# A minibinder at the sheet edge of Hfq

The surface this binder covers on Hfq, a bacterial RNA-binding protein, is an exposed β-strand flanked by loops and a short helix. It offers backbone groups for hydrogen bonding and a mixture of nonpolar and polar side chains. All structures and binding effects described here come from computation, and none is an experimental finding.

Target sequence: MGKAINLQDMFLNQVRKEGIGVTIYLMNSVQLRGLVRGFDAFTVLLDTPGKPTQLVYKHAVASIVPSRPIGGGRGHDEHPEEHQTEE

Starting binder, 94 residues: SSAEERYRRIVRAFARRVARALRALAERGRLRFKGAEVEVEDAGDGRLYITIAIHFELDGRPLTVLSLLSLPADRREEAERIAEAIREYLRRLQ

Co-folded model of the target and the binder:
């Protein structure tokens, strides 16, 4: 297990820290919406108002889309949305 | 047969991942198994999906573990066997 920077993990940490909601698209096209509460090497915890907390395995995920641009609290001008699932 | 041995390895790998997740959750609080659903679905994209939802309570709050496995659409019998093996494993969580 290397200590290399993982872009997906950087993204997940950013949306968790900023409280930005996400839509998780599963490989079978099911959509899950909520707040990221945590994650590890294999899973993502997703909290959806009015629903049970969902622990989603990363290998079931096709993509993760933030509900608003990342870095809204950083004062950035418009930047490319480099939301990438890189494996 | 080697095909059945491969499918048994898939189910064992799934079981290990679930056990790891359950161990981590149990360290956070009191975990109580509430049920599970395992279904084989044809998504119309050339693949079958084994959808797995495992329902728990963690310190009285509901939590659902979601996972997917996939197979080519022409492997329905294999997908059903894997799904049943997963159901059997999940029954043992009672």
């Amino acid at each position: 297990m290397g200590k290399a920077i993982n872009l997906q993990d950087m993204f997940l940490n950013q949306v968790r820290k900023e409280g930005i909601g996400v839509t998780i698209y599963l490989m079978n096209s099911v959509q899950l919406r909520g707040l990221v509460r945590g994650f590890d090497a294999f899973t993502v915890l997703l909290d959806t108002p009015g629903k049970p907390t969902q622990l989603v395995y990363k290998h079931a995920v096709a993509s993760i889309v933030p509900s608003r641009p990342i870095g809204g609290g950083r004062g950035h001008d418009e930047h490319p949305e480099e939301h990438q699932t890189e494996e | 047969s080697s095909a059945e041995e491969r499918y048994r390895r898939i189910v064992r790998a799934f079981a290990r991942r679930v056990a790891r997740a359950l161990r981590a959750l149990a360290e956070r609080g009191r975990l109580r198994f509430k049920g599970a659903e395992v279904e084989v679905e044809d998504a119309g994209d050339g693949r079958l999906y084994i959808t797995i939802a495992i329902h728990f309570e963690l310190d009285g709050r509901p939590l659902t573990v979601l996972s997917l496995l996939s197979l080519p659409a022409d492997r329905r019998e294999e997908a059903e066997r894997i799904a049943e093996a997963i159901r059997e494993y999940l029954r043992r969580l009672q």

The binder's third strand pairs with the backbone of Hfq Thr53, Leu55 and Tyr57. Its first helix lies over Leu55 and Tyr57, and its second strand reaches the target loop bearing Met27 and Asn28. Each candidate is made from the running best and compared with it, beginning with this starting design.

## Lysine in place of Arg17, alanine in place of Arg28, histidine in place of Leu68

In the binder's first helix, Arg17 rests against Hfq Tyr57 and makes a backbone hydrogen bond to it, while Arg28 has no lasting target contact. Binder Leu68, on the third strand, nestles among Hfq Met27, Asn28 and Ala60, with a backbone hydrogen bond to His59.

Scoring the three substitutions suggests poorer binding, and they are dropped. The candidate has no reliable pose, so its contacts cannot show which change is responsible.

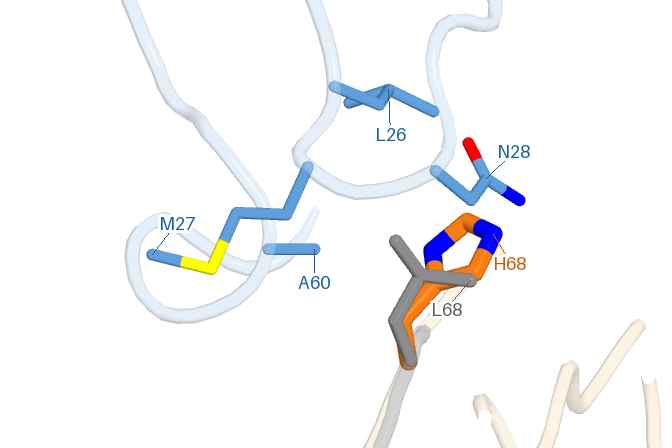
Histidine (orange) in place of binder Leu68 (gray), with Hfq Leu26, Met27, Asn28 and Ala60 in blue. Dashes in these pictures mark polar contacts in a single prediction; the text counts only contacts that most of the models share.

## Lysine in place of Asp45

This substitution reverses the charge of a binder loop residue that only grazes Hfq Met27. Predicted binding remains comparable, and Asp45 stays. The lysine finds no steady partner, which suggests that charge matters little at this peripheral position.

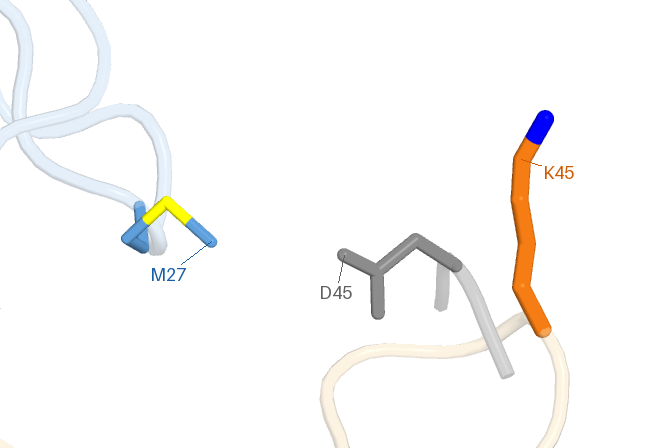
Lysine in place of binder Asp45, near Hfq Met27.

## Arginine in place of Ala24, glutamine in place of Thr64

Binder Ala24, in the first helix, makes no persistent contact with the target. Binder Thr64 pairs through its backbone with Hfq Thr53 and Leu55.

The model suggests that the two substitutions leave affinity higher than before, and this candidate becomes the running best. Arg24 forms a salt bridge with Hfq Asp40. Gln64 keeps the strand pairing, leans on Hfq Pro52 and hydrogen-bonds to Gln54. Both longer side chains appear to reach partners that the short ones could not, although their contributions cannot be separated.

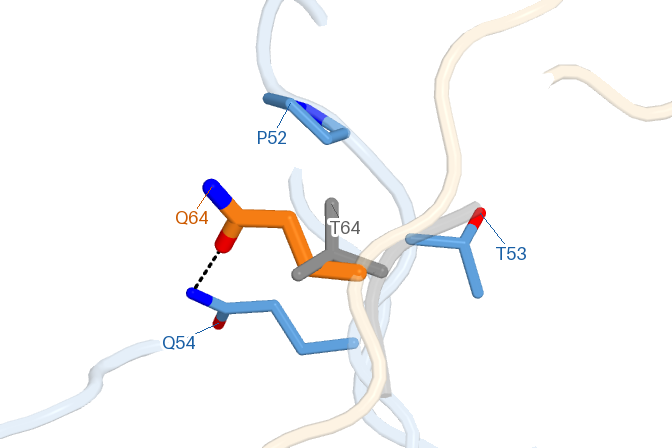
Glutamine in place of binder Thr64, beside Hfq Pro52, Thr53 and Gln54.

## Lysine in place of Val65

Binder Val65 sits in the paired strand, against Hfq Leu55 and Tyr57. Lysine here is predicted to make binding much weaker, so valine is retained. No dependable pose emerges. A likely reason is that lysine brings a charge into a nonpolar contact, while removing a branched residue well suited to a strand.

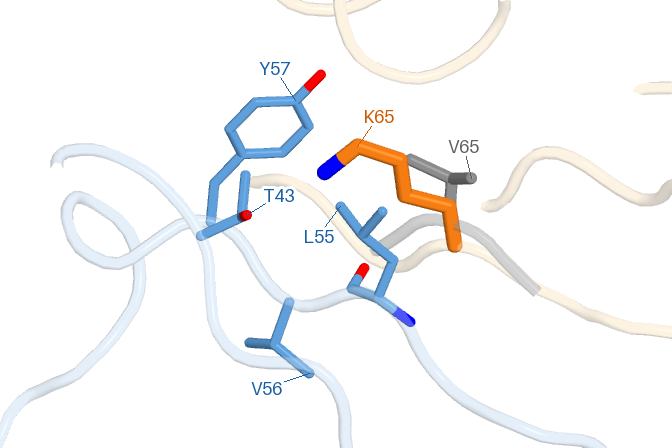
Lysine in place of binder Val65, overlaid on the earlier design's pose, with Hfq Thr43, Leu55, Val56 and Tyr57.

## Histidine in place of Leu66

Binder Leu66 lays its side chain on Hfq Leu32 and Gln54 and pairs its backbone with Leu55 and Tyr57. With histidine, computed binding comes out far weaker than for the running best, which stands. The model cannot place this candidate with confidence. A flat, polar ring is probably a poor replacement for an aliphatic group beside the target's Leu32.

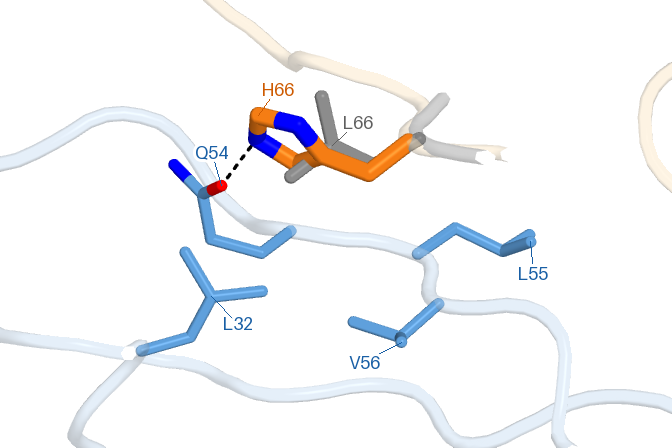
Histidine in place of binder Leu66, with Hfq Leu32, Gln54, Leu55 and Val56.

## Glutamine in place of Leu68

Here binder Leu68, which touches Hfq Met27, Asn28 and Ala60, is changed alone. Scoring glutamine suggests much poorer binding, and leucine stays. The bound arrangement is uncertain, but the two residues are similar in size, so the amide's polarity is a plausible cause in a site lined partly by methionine and alanine.

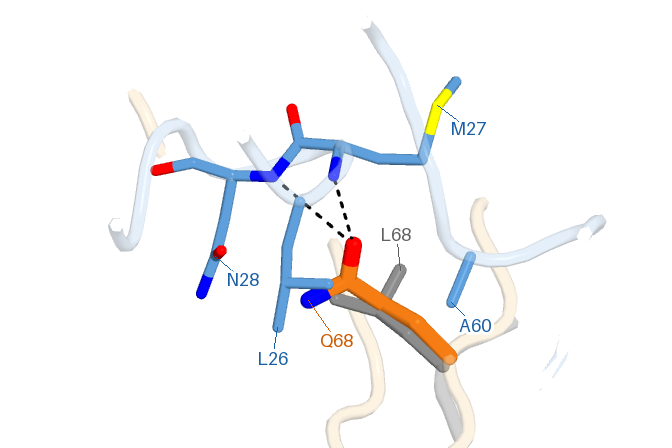
Glutamine in place of binder Leu68, with Hfq Leu26, Met27, Asn28 and Ala60.

## Lysine in place of Arg17, glycine in place of Tyr49, lysine in place of Leu66

Binder Arg17 contacts Hfq Tyr57, and binder Leu66 covers Hfq Leu32 and Gln54. Tyr49, on the binder's second strand, lies against Hfq Met27 and Asn28 and hydrogen-bonds to the Met27 backbone.

Modelled binding deteriorates sharply after these substitutions, and none is kept. No trustworthy pose is available. Removing the tyrosine ring and putting a charge at position 66 could each be costly, but the candidate does not isolate any of its three changes.

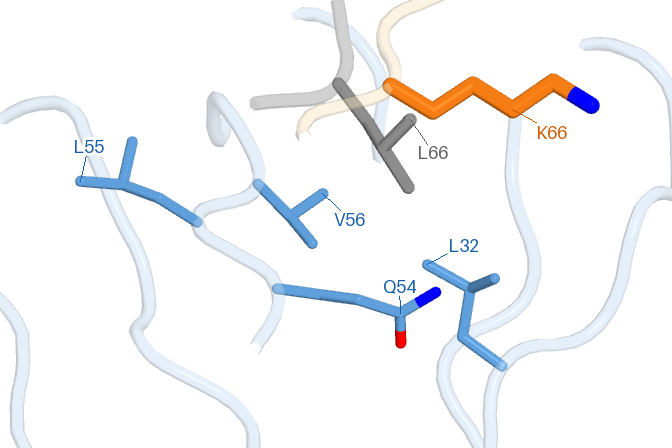
Lysine in place of binder Leu66, overlaid on the earlier design's pose, with Hfq Leu32, Gln54, Leu55 and Val56.

## Tyrosine in place of Leu68

This candidate puts an aromatic ring where binder Leu68 meets Hfq Met27, Asn28 and Ala60. The model suggests that tyrosine leaves affinity far lower than before, and the running best is unchanged. The new contacts cannot be read reliably. Taken with the glutamine and histidine candidates, the result suggests a site that accepts neither polar groups nor bulky rings.

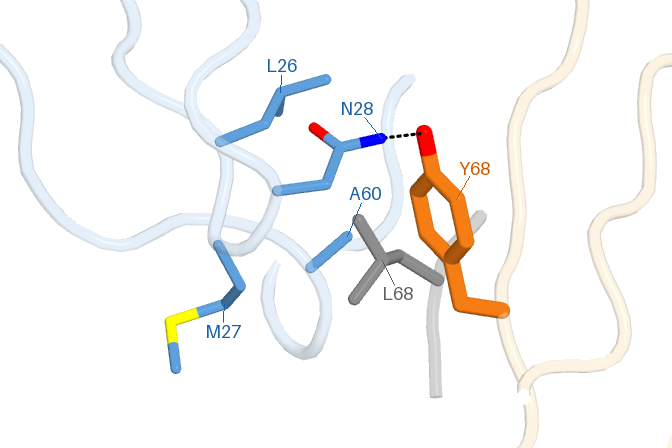
Tyrosine in place of binder Leu68, with Hfq Leu26, Met27, Asn28 and Ala60.

## Alanine in place of Arg24, arginine in place of Leu66

Binder Arg24 holds the salt bridge to Hfq Asp40, while binder Leu66 rests on Hfq Leu32 and Gln54. Together the substitutions are predicted to make binding weaker, and both are discarded.

Ala24 has no steady target contact. Arg66 preserves the packing partners and backbone pairing of leucine, perhaps helped by its long aliphatic stem, but binder Gln64 loses its hydrogen bond to Hfq Gln54. The missing polar links, the new charge beside the target's Leu32, or both could account for the decline.

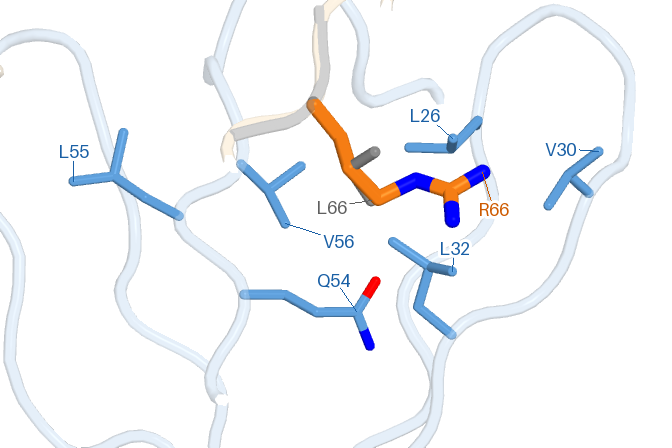
Arginine in place of binder Leu66, with Hfq residues including Val30, Leu32, Gln54 and Val56.

## Phenylalanine in place of Val18, aspartate in place of Thr51, valine in place of Leu68

Binder Val18, in the first helix, makes a backbone hydrogen bond to Hfq Tyr57. Binder Thr51, on the second strand, brushes Hfq Asn28, and binder Leu68 contacts Met27, Asn28 and Ala60 of the target.

With all three substitutions, predicted binding comes out stronger than for the running best, and they are carried forward. Phe18 keeps the backbone bond, and Val68 keeps all three packing partners, consistent with a preference for compact aliphatic residues there. Asp51 hydrogen-bonds to Hfq Asn28, while binder Glu41 gives up its own bond to that residue. Aspartate may be the better-placed partner, but the gain belongs to the set.

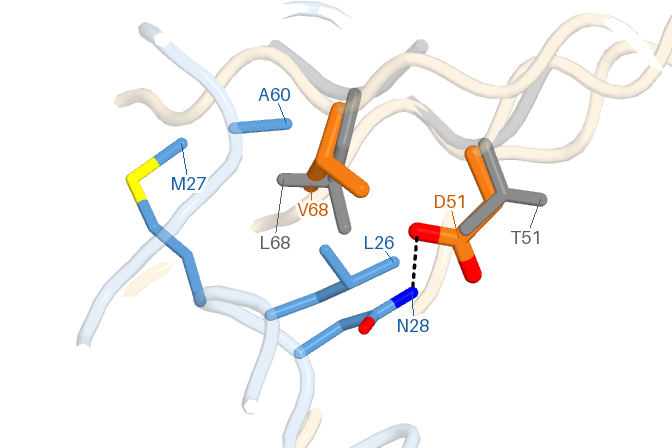
Valine in place of binder Leu68 and aspartate in place of Thr51, with Hfq Leu26, Met27, Asn28 and Ala60.

## Asparagine in place of Arg17

In the running best, binder Arg17 lies along Hfq Phe42 and Tyr57 and hydrogen-bonds to His59. Scoring asparagine suggests essentially unchanged binding, and arginine remains. Asn17 retains only a glancing contact with Hfq Tyr57. The contacts do not explain why so much can be lost at so little cost.

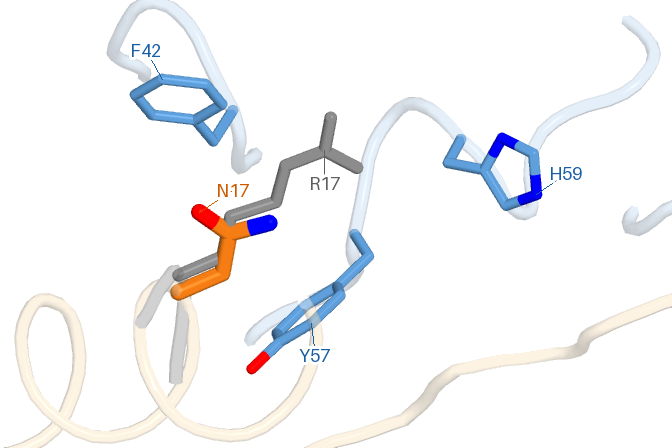
Asparagine in place of binder Arg17, with Hfq Phe42, Tyr57 and His59.

## Aspartate in place of Ser67

Binder Ser67, on the third strand, touches Hfq Tyr57 and hydrogen-bonds to His59. Computed binding improves greatly with aspartate, and this candidate becomes the running best.

Asp67 has the same two partners, and binder Gln64 regains a contact with Hfq Pro52 that had lapsed. These small differences hardly explain the size of the gain. One possibility is that a carboxylate makes a stronger hydrogen bond to the histidine than a hydroxyl does, especially if the ring is protonated.

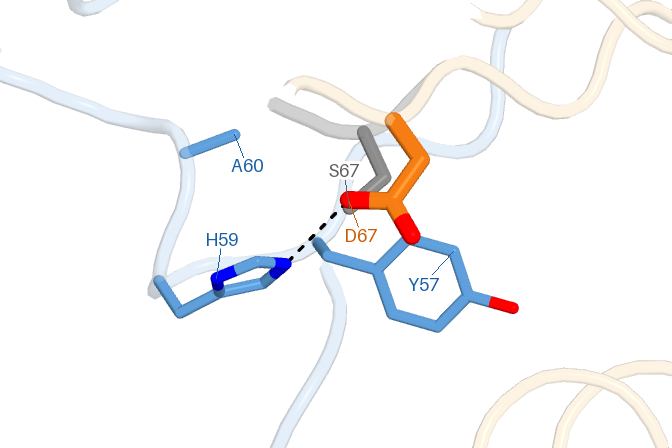
Aspartate in place of binder Ser67, with Hfq Tyr57, His59 and Ala60.

## Alanine in place of Tyr7

Binder Tyr7 lies early in the first helix and has no stable contact with Hfq. The model suggests that alanine leaves affinity about where it was, and tyrosine is kept. Ala7 does not engage the target either, so the position is probably too remote to matter.

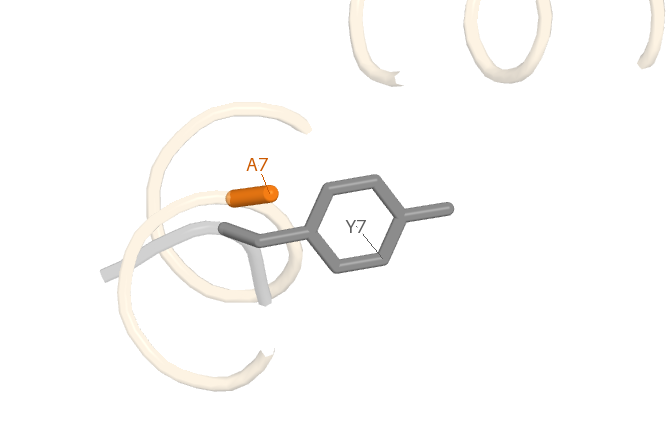
Alanine in place of binder Tyr7, with no Hfq residue near enough to be drawn.

## Leucine in place of Ala21, methionine in place of Tyr49, phenylalanine in place of Val65

From the binder's helix and strand respectively, Ala21 and Val65 both press on Hfq Leu55 and Tyr57. Binder Tyr49 covers Hfq Met27 and Asn28 and bonds to the Met27 backbone. The substitutions are expected to make binding much weaker, and all are dropped.

Leu21 touches only Leu55 of the target, Phe65 keeps both partners, and Met49 keeps its packing without the hydrogen bond. Binder Asp51 settles against Hfq Asn28, but binder Arg20, Gln64 and Leu66 lose their packing with Hfq Phe42, Pro52 and Gln54, respectively. Such scattered losses suggest that the larger residues at 21 and 65 shift the interface, though the missing hydrogen bond may also contribute.

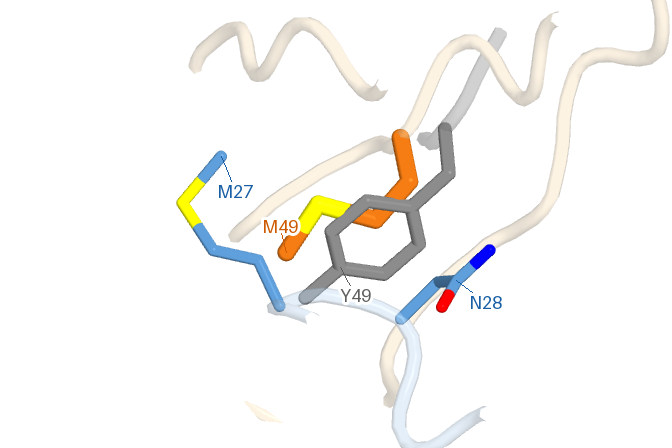
Methionine in place of binder Tyr49, with Hfq Met27 and Asn28.

## Tyrosine in place of Glu41, alanine in place of Leu66

Binder Glu41, on the first strand, now only skims Hfq Asn28, while binder Leu66 contacts Hfq Leu32, Gln54 and Val56. With these substitutions, modelled binding comes out far weaker than for the running best, and neither is adopted.

Tyr41 is as marginal as the glutamate. Ala66 still pairs with the backbone of Hfq Leu55 but loses all its side-chain packing, and binder Gln64 leaves Hfq Pro52. The truncated leucine is the likelier cause, though it is not tested alone here.

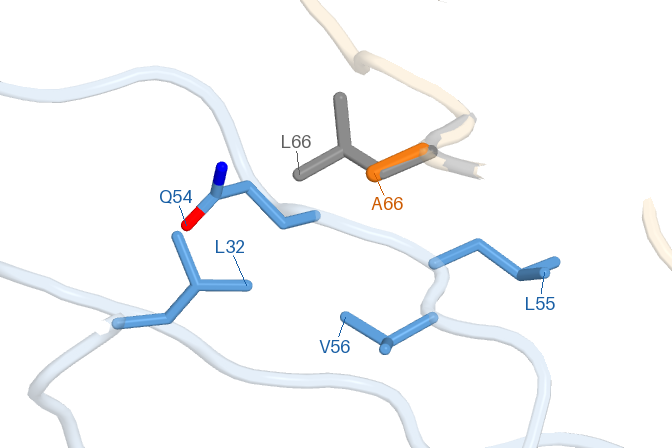
Alanine in place of binder Leu66, with Hfq Leu32, Gln54, Leu55 and Val56.

## Leucine in place of Arg24, arginine in place of Leu63

Binder Arg24 lies against Hfq Asp40, forming the salt bridge, and hydrogen-bonds to Thr43. Binder Leu63, on the third strand, rests on Hfq Thr53. Scoring the pair suggests poorer binding, so the running best stands.

Leu24 scarcely reaches either of arginine's partners. Arg63 still contacts Hfq Thr53, and binder Gln64 gains packing against Hfq Gln54. Loss of the polar links at position 24 would fit both this candidate and the earlier return to alanine, although each carries a second substitution.

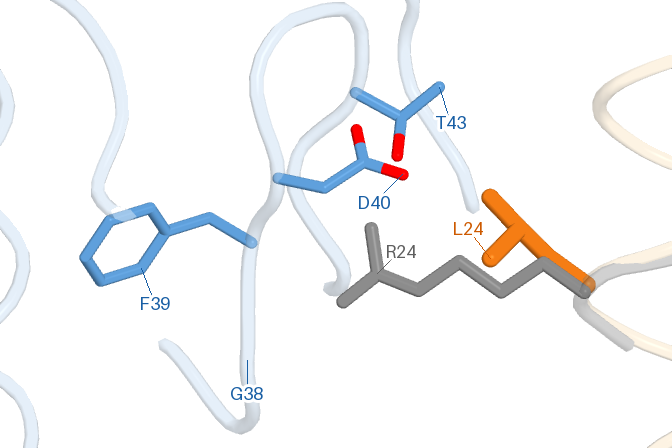
Leucine in place of binder Arg24, with Hfq Gly38, Phe39, Asp40 and Thr43.

## The resulting design and what Hfq asks of a binder

The best design overall is the candidate that introduces Asp67. It also carries Phe18, Arg24, Asp51, Gln64 and Val68. It is predicted to bind far better than the starting binder, with a confidently modelled interface.

Final sequence: SSAEERYRRIVRAFARRFARALRRLAERGRLRFKGAEVEVEDAGDGRLYIDIAIHFELDGRPLQVLDVLSLPADRREEAERIAEAIREYLRRLQ

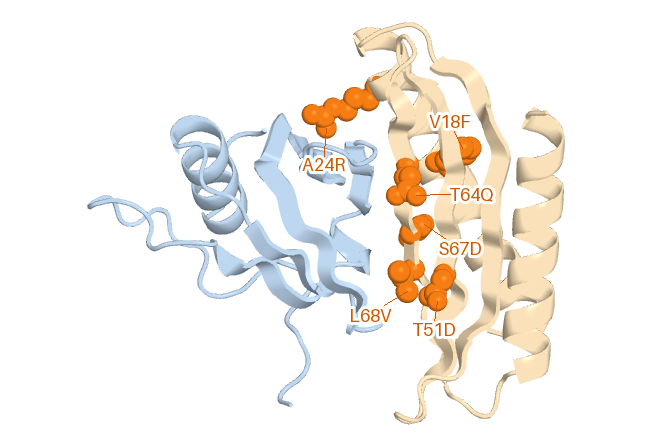
The whole final complex, with Hfq in pale blue, the binder in pale orange and side chains that differ from the start as orange spheres.

The predictions favor a binder strand that pairs with the backbone of Hfq Thr53 and Leu55 and carries well-fitted aliphatic side chains. These are valine at 65 against Hfq Leu55 and Tyr57, leucine at 66 against Leu32, Gln54 and Val56, and valine or leucine at 68 against Met27, Asn28 and Ala60.

Around this core they favor matched polar groups, most clearly aspartate at binder position 67 facing Hfq His59. Support is less direct for arginine at 24 facing Hfq Asp40, glutamine at 64 facing Gln54, aspartate at 51 facing Asn28 and tyrosine at 49 facing Met27, since these are changed only in combination.

The predictions argue against charged or polar residues at binder positions 65, 66 and 68, and against a bulky ring at 68. More tentatively, they disfavor shortening Leu66 or enlarging Ala21 and Val65 together.